# Antibody Fv design against alkaline shock protein 23

This site on alkaline shock protein 23 poses a mixed chemical problem: a methionine-rich helical surface lies among charged side chains and loops. A binder must cover the nonpolar patch while accommodating its polar rim. All structures and binding effects here are computed estimates that await experimental confirmation.

Target sequence: MAEQIQQLEAGNIKISNDVVGKIAGMAALETPGIAAMSGGLSEGWAKRLSGKNVQKGVSVEVGQLEAAIDLRIIVLYETPIHEVSRILQQNVREAVESMTGLRVVEVNVKVEGVAFKDDAV

Starting Fv: VH: EVQLVQSGAEVKKPGSSVKVSCKASGGTFSLSHFSWVRQAPGQGLEWMGGINRIIEIINYAQKFQGRVTITADESTSTAYMELSSLRSEDTAVYYCARLGFPNANMLESWGQGTLVTVSS VL: NFMLTQPHSVSESPGKTVTISCTRSSGDIGRSKVYWYQQRPGSAPTTVIYRNDKRPSGVPDRFSGSIDSSSNSASLTISGLKTEDEADYYCQSFDYDNRLTVFGGGTKLTVL

The two are predicted to dock like this:
């Protein structure tokens, strides 16, 4: 039943919450205006660590064909939050859907803080 | 923009192996994934396989399963493709290509190509 | 596994419009996005259309892409043909079930 998901051989992949969370966090950090995931490392550090801390501030629910994603983010000072949030949602949806084939039914964004440019270094 | 520079042309004998390198600059190598595509003279593009470093999988086209090995070295930002048991029909230009992000199915950046000639 | 089928060659006069088809052999063309690459002789391919119908920066708006569910195909349309458009064109999609990149066979465009 839970083991009826396709094998990890010859292109059959079982998609975990951790994989979706990692993809979503990376897509978020690649989005201009995002300083960090809430409670995570900045973009530069996350890239160096191969995305290990990028899942902080990301909550996902993964079904058989669908995913729902919640993001808690820190934005850069003077970032136009509504515009960045829409671009963020688009980038996260595109990354998760293109890498996993799951349908993303929602991407929820909560801005939890603001970082000054030097603090993000 | 990510730039991909491949190793130089090689001439090989049948039955030997070739290992082509693809050095990436720009972008984050640890968050990247790559495809290898070859093109025989006068022929179309043929996907050989790819490595996705984000979800940590390697996939090979069935035609090359058992003869091709795709690897990556994060410390040098270099991807590799090794093709063994070479035959004359393996004469081709071999391209590496970086898949886009967030558009992960687009072959966004291509290396210059590496000509491998297999002659007896 | 599915295949993508393109015409072997197409030709048309400068200033005219050409359409290159890309037909998916099994499963719905809409299941995954379609990408188009231009390859001039002696050069690596470059992207001219991504995600069915979008143009990368620097690609002229006379290049367009579309999807037709009834014929289970994608199309690349080039209007106002120029001699510089003479190239090979490849469609590409992704097989999510087997996680394979699938190329069409390529189409040689001649501008006469």
């Amino acid at each position: 039943m839970a083991e009826q998901i396709q094998q990890l051989e010859a292109g059959n992949i079982k998609i975990s919450n951790d994989v979706v969370g990692k993809i979503a966090g990376m897509a978020a950090l690649e989005t201009p205006g995002i300083a960090a995931m809430s409670g995570g490392l900045s973009e530069g550090w996350a890239k160096r660590l191969s995305g290990k801390n990028v899942q902080k501030g990301v909550s996902v629910e993964v079904g058989q064909l669908e995913a729902a994603i919640d993001l808690r983010i820190i934005v850069l000072y003077e970032t136009p939050i509504h515009e960045v949030s829409r671009i963020l949602q688009q980038n996260v949806r595109e990354a998760v859907e293109s890498m996993t084939g799951l349908r993303v039914v929602e991407v929820n964004v909560k801005v939890e803080g603001v970082a000054f440019k030097d603090d993000a270094v | 923009e990510v730039q991909l520079v491949q190793s130089g042309a090689e001439v090989k004998k049948p039955g030997s192996s070739v290992k082509v390198s693809c050095k990436a600059s720009g972008g984050t190598f640890s968050l990247s994934h790559f495809s290898w595509v070859r093109q025989a003279p006068g022929q179309g593009l043929e996907w050989m396989g790819g490595i996705n470093r984000i979800i940590e999988i390697i996939n090979y086209a069935q035609k090359f399963q058992g003869r091709v090995t795709i690897t990556a070295d994060e410390s040098t930002s270099t991807a590799y493709m090794e093709l063994s048991s070479l035959r004359s029909e393996d004469t081709a230009v071999y391209y590496c290509a970086r898949l886009g992000f967030p558009n992960a199915n687009m072959l966004e950046s291509w290396g210059q190509g590496t000509l491998v000639t297999v002659s007896s | 596994n599915f295949m993508l089928t393109q015409p072997h060659s197409v030709s048309e006069s400068p200033g005219k419009t050409v359409t290159i088809s890309c037909t998916r052999s099994s499963g719905d063309i809409g299941r995954s996005k379609v990408y188009w690459y231009q390859q001039r002789p002696g050069s690596a391919p470059t992207t001219v259309i991504y995600r069915n119908d979008k143009r990368p920066s620097g690609v002229p708006d006379r290049f367009s892409g579309s999807i037709d569910s009834s014929s289970n195909s994608a199309s690349l349309t080039i209007s106002g043909l120029k001699t510089e458009d003479e190239a090979d064109y490849y469609c590409q999609s992704f097989d999510y079930d087997n996680r394979l990149t699938v190329f069409g066979g390529g189409t040689k465009l001649t501008v006469l």

Numbering is sequential along each chain, and the parent is the best design so far. Initially, heavy-chain Ile54 and Phe101 cover target Met26 and Met99, while CDR-H3 and CDR-L3 hydrogen-bond to target Ser98.

## Mutant 1

Heavy-chain p.Ile57Arg and p.Ala104Asn with light-chain p.Tyr96Thr give predicted binding far inferior to the parent's. In the parent, heavy-chain Ile57 has no stable contact, but heavy-chain Ala104 and light-chain Tyr96 both hydrogen-bond to target Ser98 and rest against it. The mutant cannot be placed reliably. Crowding by asparagine or loss of the aromatic ring may contribute, though no edit is isolated.

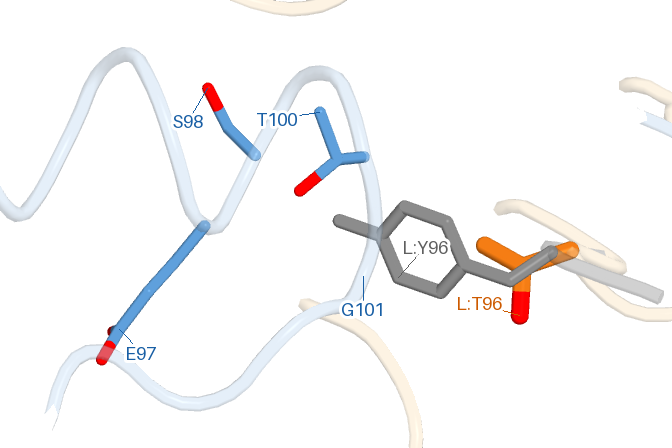
Light-chain p.Tyr96Thr on the parent's pose, with the old side chain gray, the new one orange, and target Glu97, Ser98, Thr100 and Gly101 blue. Only one of the repeated predictions is pictured each time, with dashes for its possible hydrogen bonds; the discussion ignores those that don't recur across predictions.

## Mutant 2

Heavy-chain p.Ile54Glu is expected to bind much more weakly than the parent. This CDR-H2 isoleucine lies against target Met26 and Met99, and glutamate yields no dependable pose. Burying a carboxylate between methionines is probably too costly.

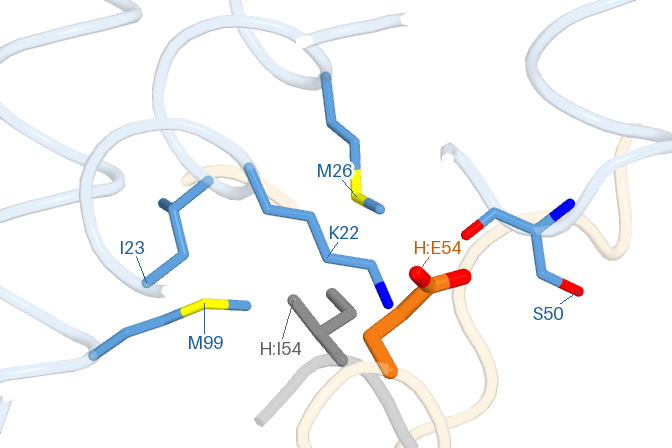
Heavy-chain p.Ile54Glu on the parent's pose, with target Lys22, Ile23, Met26 and Met99.

## Mutant 3

In the model, light-chain p.Arg99Lys makes the Fv far less sticky toward the target. The CDR-L3 arginine contacts target Ile13 and hydrogen-bonds to the target Met99 backbone. With lysine the binding mode is uncertain, suggesting that positive charge alone does not reproduce those interactions.

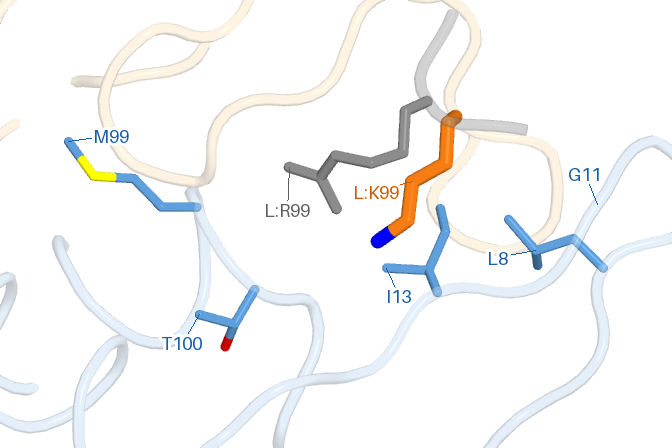
Light-chain p.Arg99Lys with target Leu8, Ile13, Met99 and Thr100.

## Mutant 4

Heavy-chain p.Leu31Glu with light-chain p.Arg99Tyr is predicted to bind about as well as the parent, which stays. In CDR-H1, leucine's packing against target Met26 and Lys47 gives way to a carboxylate near the like-charged target Glu30. Light-chain Tyr99 only grazes target Met99, and heavy-chain Ala104 loses its packing against target Ser98. These losses do not explain the neutral result, but the arginine appears replaceable in this combination.

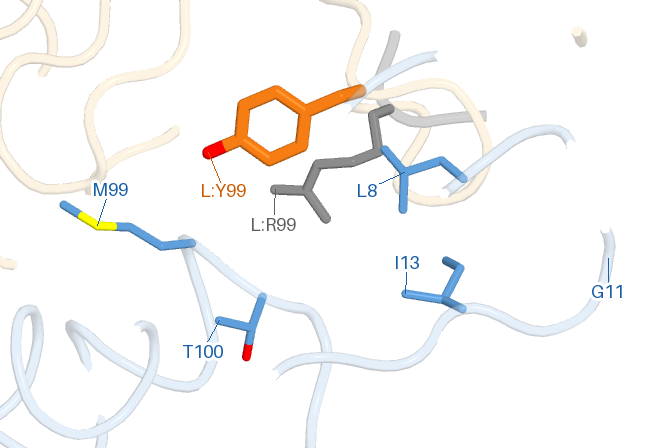
Light-chain p.Arg99Tyr with target Leu8, Ile13, Met99 and Thr100.

## Mutant 5

Relative to the parent, heavy-chain p.His33Val is computed to strongly disfavor complex formation. The CDR-H1 histidine only brushes target Met99, yet valine leaves no trustworthy pose. So slight a contact cannot explain the effect; the residue may help shape neighboring loops.

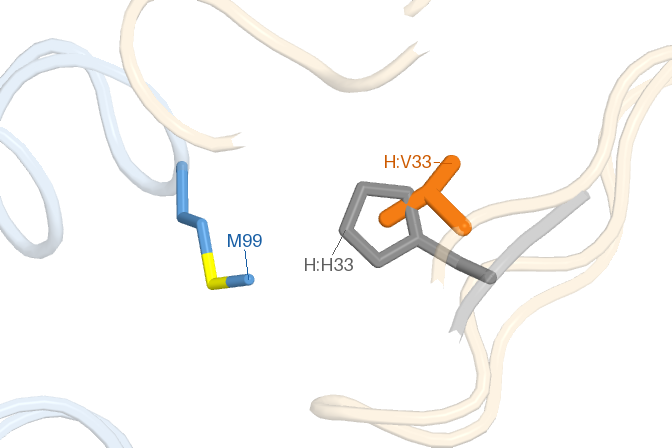
Heavy-chain p.His33Val on the parent's pose, with target Met99.

## Mutant 6

For heavy-chain p.Ile55Leu and p.Glu56Asp with light-chain p.Arg99Thr, predicted affinity is greatly diminished. In the parent, heavy-chain Ile55 meets target Val19 and Ile23, heavy-chain Glu56 pairs with target Lys22, and light-chain Arg99 reaches the target Met99 backbone. Altered branching or shorter reach could spoil the fit, but without a reliable pose the cause stays open.

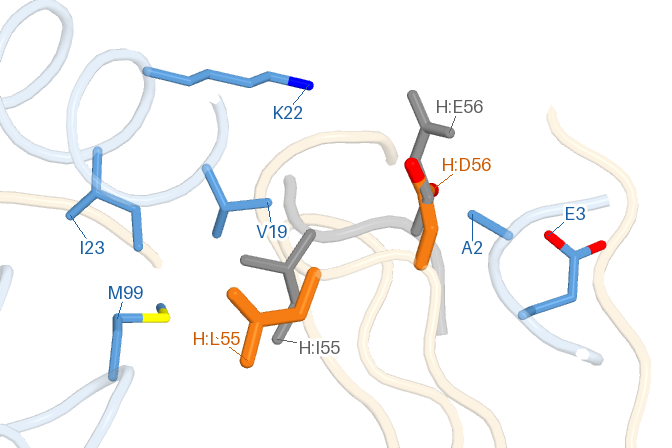
Heavy-chain p.Ile55Leu and p.Glu56Asp with target Val19, Lys22, Ile23 and Met99.

## Mutant 7

Set against the parent, heavy-chain p.Ile54Pro, p.Phe101Met and p.Pro102Lys give far inferior modelled binding. The parent's Phe101 spans target Met26, Ala27, Glu30, Ala95 and Met99. Its Ile54 shares the methionines, and its Pro102 touches target Asn91 and Ala95. No convincing complex emerges for the mutant, plausibly because so much nonpolar packing changes at once.

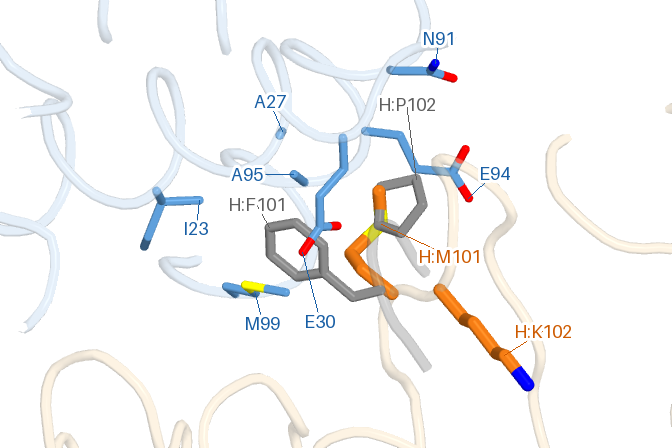
Heavy-chain p.Phe101Met and p.Pro102Lys with target Ala27, Glu30, Asn91, Ala95 and Met99.

## Mutant 8

Heavy-chain p.Ile57Asp with light-chain p.Asn98Thr and p.Arg99Ser is expected to show much weaker binding than the parent. Heavy-chain Ile57 has no steady partner and light-chain Asn98 merely skims target Ala10 and Gly11, leaving the arginine's contacts as the most obviously at risk. The mutant's placement is unresolved, however, and any of the edits could be responsible.

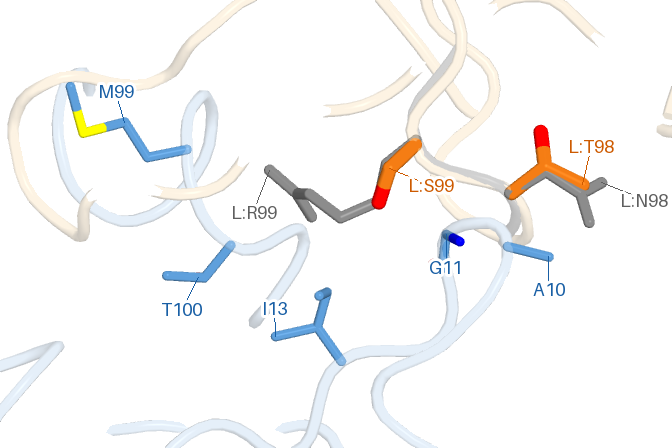
Light-chain p.Arg99Ser and p.Asn98Thr on the parent's pose, with target Ala10, Gly11, Ile13 and Met99.

## Mutant 9

Heavy-chain p.Glu56Gly with p.Ile57Leu is predicted to bind more tightly than the parent, and both edits carry forward. Position 56 trades its salt bridge to target Lys22 for a backbone-to-backbone hydrogen bond with target Gln6. The leucine rests against target Gln6 and Ile13, where isoleucine has no lasting contact. Heavy-chain Ile55 shifts from target Val19 and Ile23 to Met99, while heavy-chain Phe101 picks up Ile23. Glycine's flexibility may let CDR-H2 settle against the target's N-terminal loop, though the edits are not separated.

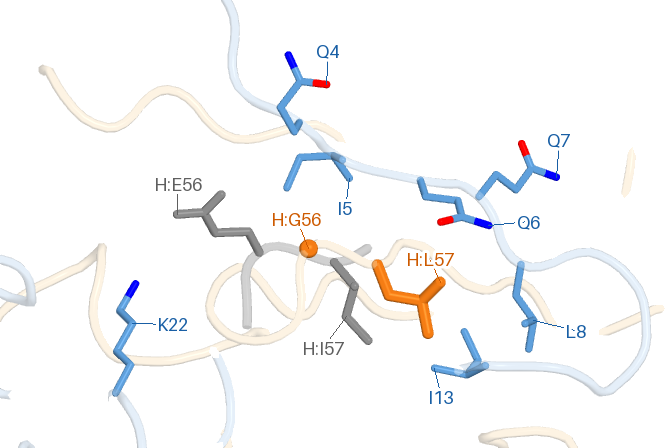
Heavy-chain p.Ile57Leu and p.Glu56Gly with target Gln6, Leu8, Ile13 and Lys22.

## Mutant 10

Relative to the parent, light-chain p.Arg51Asn is computed to favor complex formation, and it is kept. In CDR-L2, packing and a salt bridge with target Glu94 become a hydrogen bond. Heavy-chain Asn103 also gains a hydrogen bond to that glutamate, perhaps because the smaller side chain leaves room. Elsewhere, heavy-chain Leu31 gains contact with target Glu30, and heavy-chain Phe101 releases target Ile23.

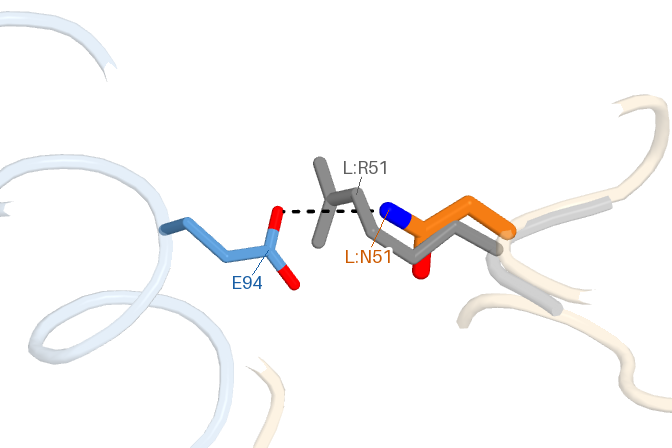
Light-chain p.Arg51Asn with target Glu94.

## Mutant 11

With heavy-chain p.Asn52Asp and light-chain p.Tyr96Phe, predicted affinity falls below the parent's. Phenylalanine still covers target Ser98, Thr100 and Gly101, but lacks tyrosine's hydrogen bonds to the target Glu97 and Ser98 backbone. The bond from heavy-chain Asn103 to target Glu94 also disappears. Heavy-chain position 52 scarcely meets target Met99 in either form. The missing hydroxyl is a plausible cause, although the added charge could also matter.

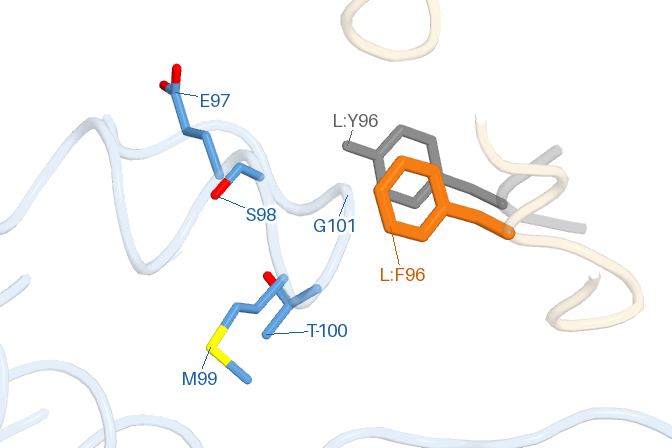
Light-chain p.Tyr96Phe with target Glu97, Ser98, Thr100 and Gly101.

## Mutant 12

Heavy-chain p.Leu31Asp, p.His33Asn and p.Ile58Leu give modelled binding superior to the parent's, and all carry forward. Position 31 keeps target Met26, leaves Glu30 and forms a salt bridge with Lys22, despite the target's Glu3 nearby. Position 58 goes from glancing contact to backbone hydrogen bonds with target Gln6 and Leu8, plus packing against Gln7. Position 33 still only brushes target Met99. The extended backbone pairing may drive the gain, but no edit can be credited alone.

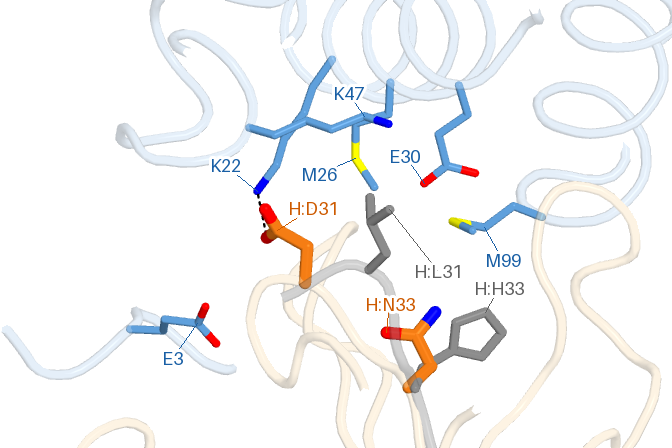
Heavy-chain p.Leu31Asp and p.His33Asn with target Glu3, Lys22, Met26, Glu30 and Met99.

## Mutant 13

Heavy-chain p.Asn103Gln is expected to bind on par with the parent and is not adopted. Both CDR-H3 amides lie against target Glu94, so the extra methylene apparently adds little.

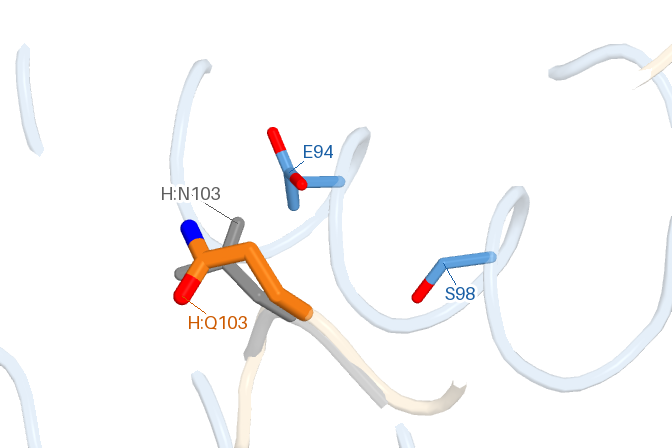
Heavy-chain p.Asn103Gln with target Glu94 and Ser98.

## Mutant 14

In the model, heavy-chain p.Arg53Lys leaves the Fv about as sticky as the parent, which stays. The CDR-H2 arginine packs and forms a salt bridge with target Glu3, whereas lysine only skims target Ile5 and Lys22. Heavy-chain Asp31 also loses its bridge to target Lys22, suggesting that these ion pairs contribute little overall.

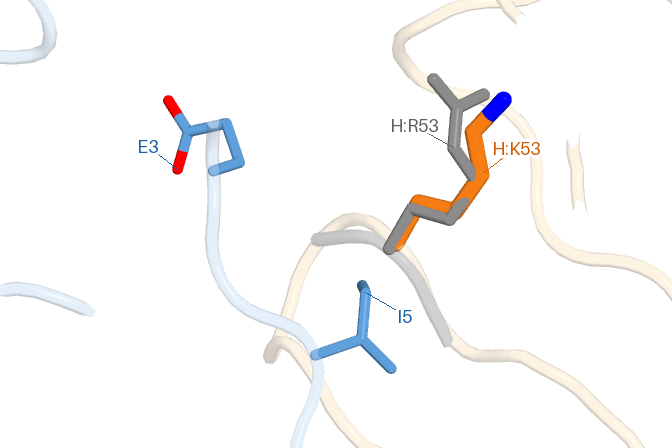
Heavy-chain p.Arg53Lys with target Glu3 and Ile5.

## Mutant 15

The combination of heavy-chain p.Arg53His, p.Leu58Ile and p.Asn103Asp is predicted to bind far less tightly than the parent and is dropped. Histidine loses target Glu3, isoleucine gives up the backbone pairing with target Gln6 and Leu8, and aspartate sets negative charge against target Glu94. Heavy-chain Asp31 also leaves target Lys22 and nears Glu30. Since mutant 14 tolerates losing the same salt bridges, lost backbone pairing and charge repulsion are the likelier causes.

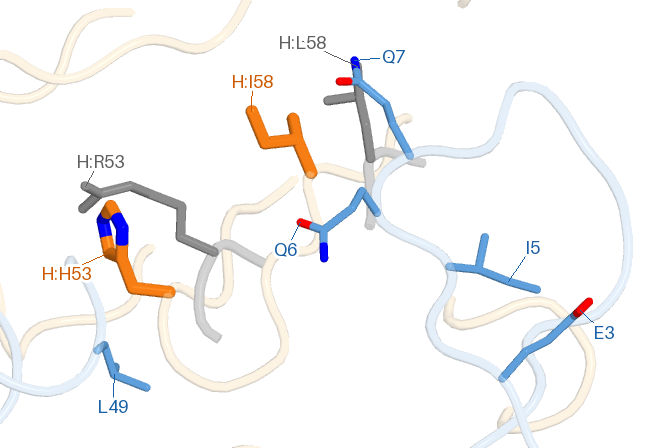
Heavy-chain p.Leu58Ile and p.Arg53His with target Glu3, Ile5, Gln6 and Gln7.

## The resulting design

Mutant 12 is best overall, with predicted binding far better than the start's. It carries heavy-chain p.Leu31Asp, p.His33Asn, p.Glu56Gly, p.Ile57Leu and p.Ile58Leu, plus light-chain p.Arg51Asn.

Final Fv: VH: EVQLVQSGAEVKKPGSSVKVSCKASGGTFSDSNFSWVRQAPGQGLEWMGGINRIIGLLNYAQKFQGRVTITADESTSTAYMELSSLRSEDTAVYYCARLGFPNANMLESWGQGTLVTVSS VL: NFMLTQPHSVSESPGKTVTISCTRSSGDIGRSKVYWYQQRPGSAPTTVIYNNDKRPSGVPDRFSGSIDSSSNSASLTISGLKTEDEADYYCQSFDYDNRLTVFGGGTKLTVL

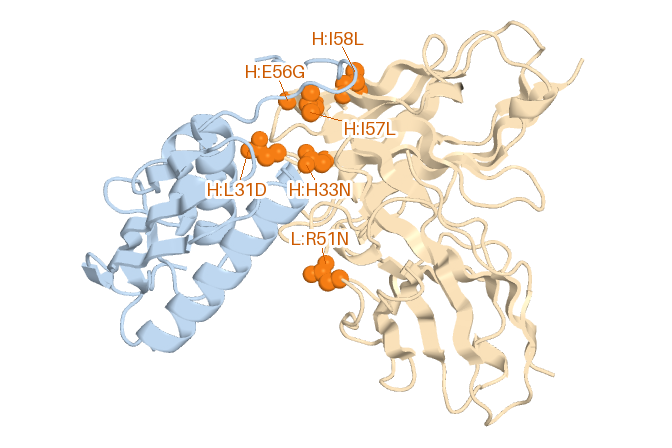
The final complex, with the target pale blue, the binder pale orange, and side chains differing from the start as orange spheres.

## What this target wants

The predictions favor nonpolar heavy-chain Ile54 and Phe101 over target Met26 and Met99. Beside them, heavy-chain Pro102, Ala104 and Asn105 and light-chain Tyr96 supply hydrogen bonds to target Ser98. They also favor heavy-chain Gly56, Leu57 and Leu58 as a segment that pairs with the target's N-terminal backbone. Near target Glu94, neutral amides suit light-chain position 51 and heavy-chain position 103, while several rim salt bridges appear expendable.

The clearest predicted liabilities are glutamate at heavy-chain 54, valine at heavy-chain 33, where histidine or asparagine serves, and lysine at light-chain 99, where arginine is the safer choice. Less certainly, the combined edits argue against removing the light-chain Tyr96 hydroxyl, restoring isoleucine at heavy-chain 58, or placing an acid beside target Glu94.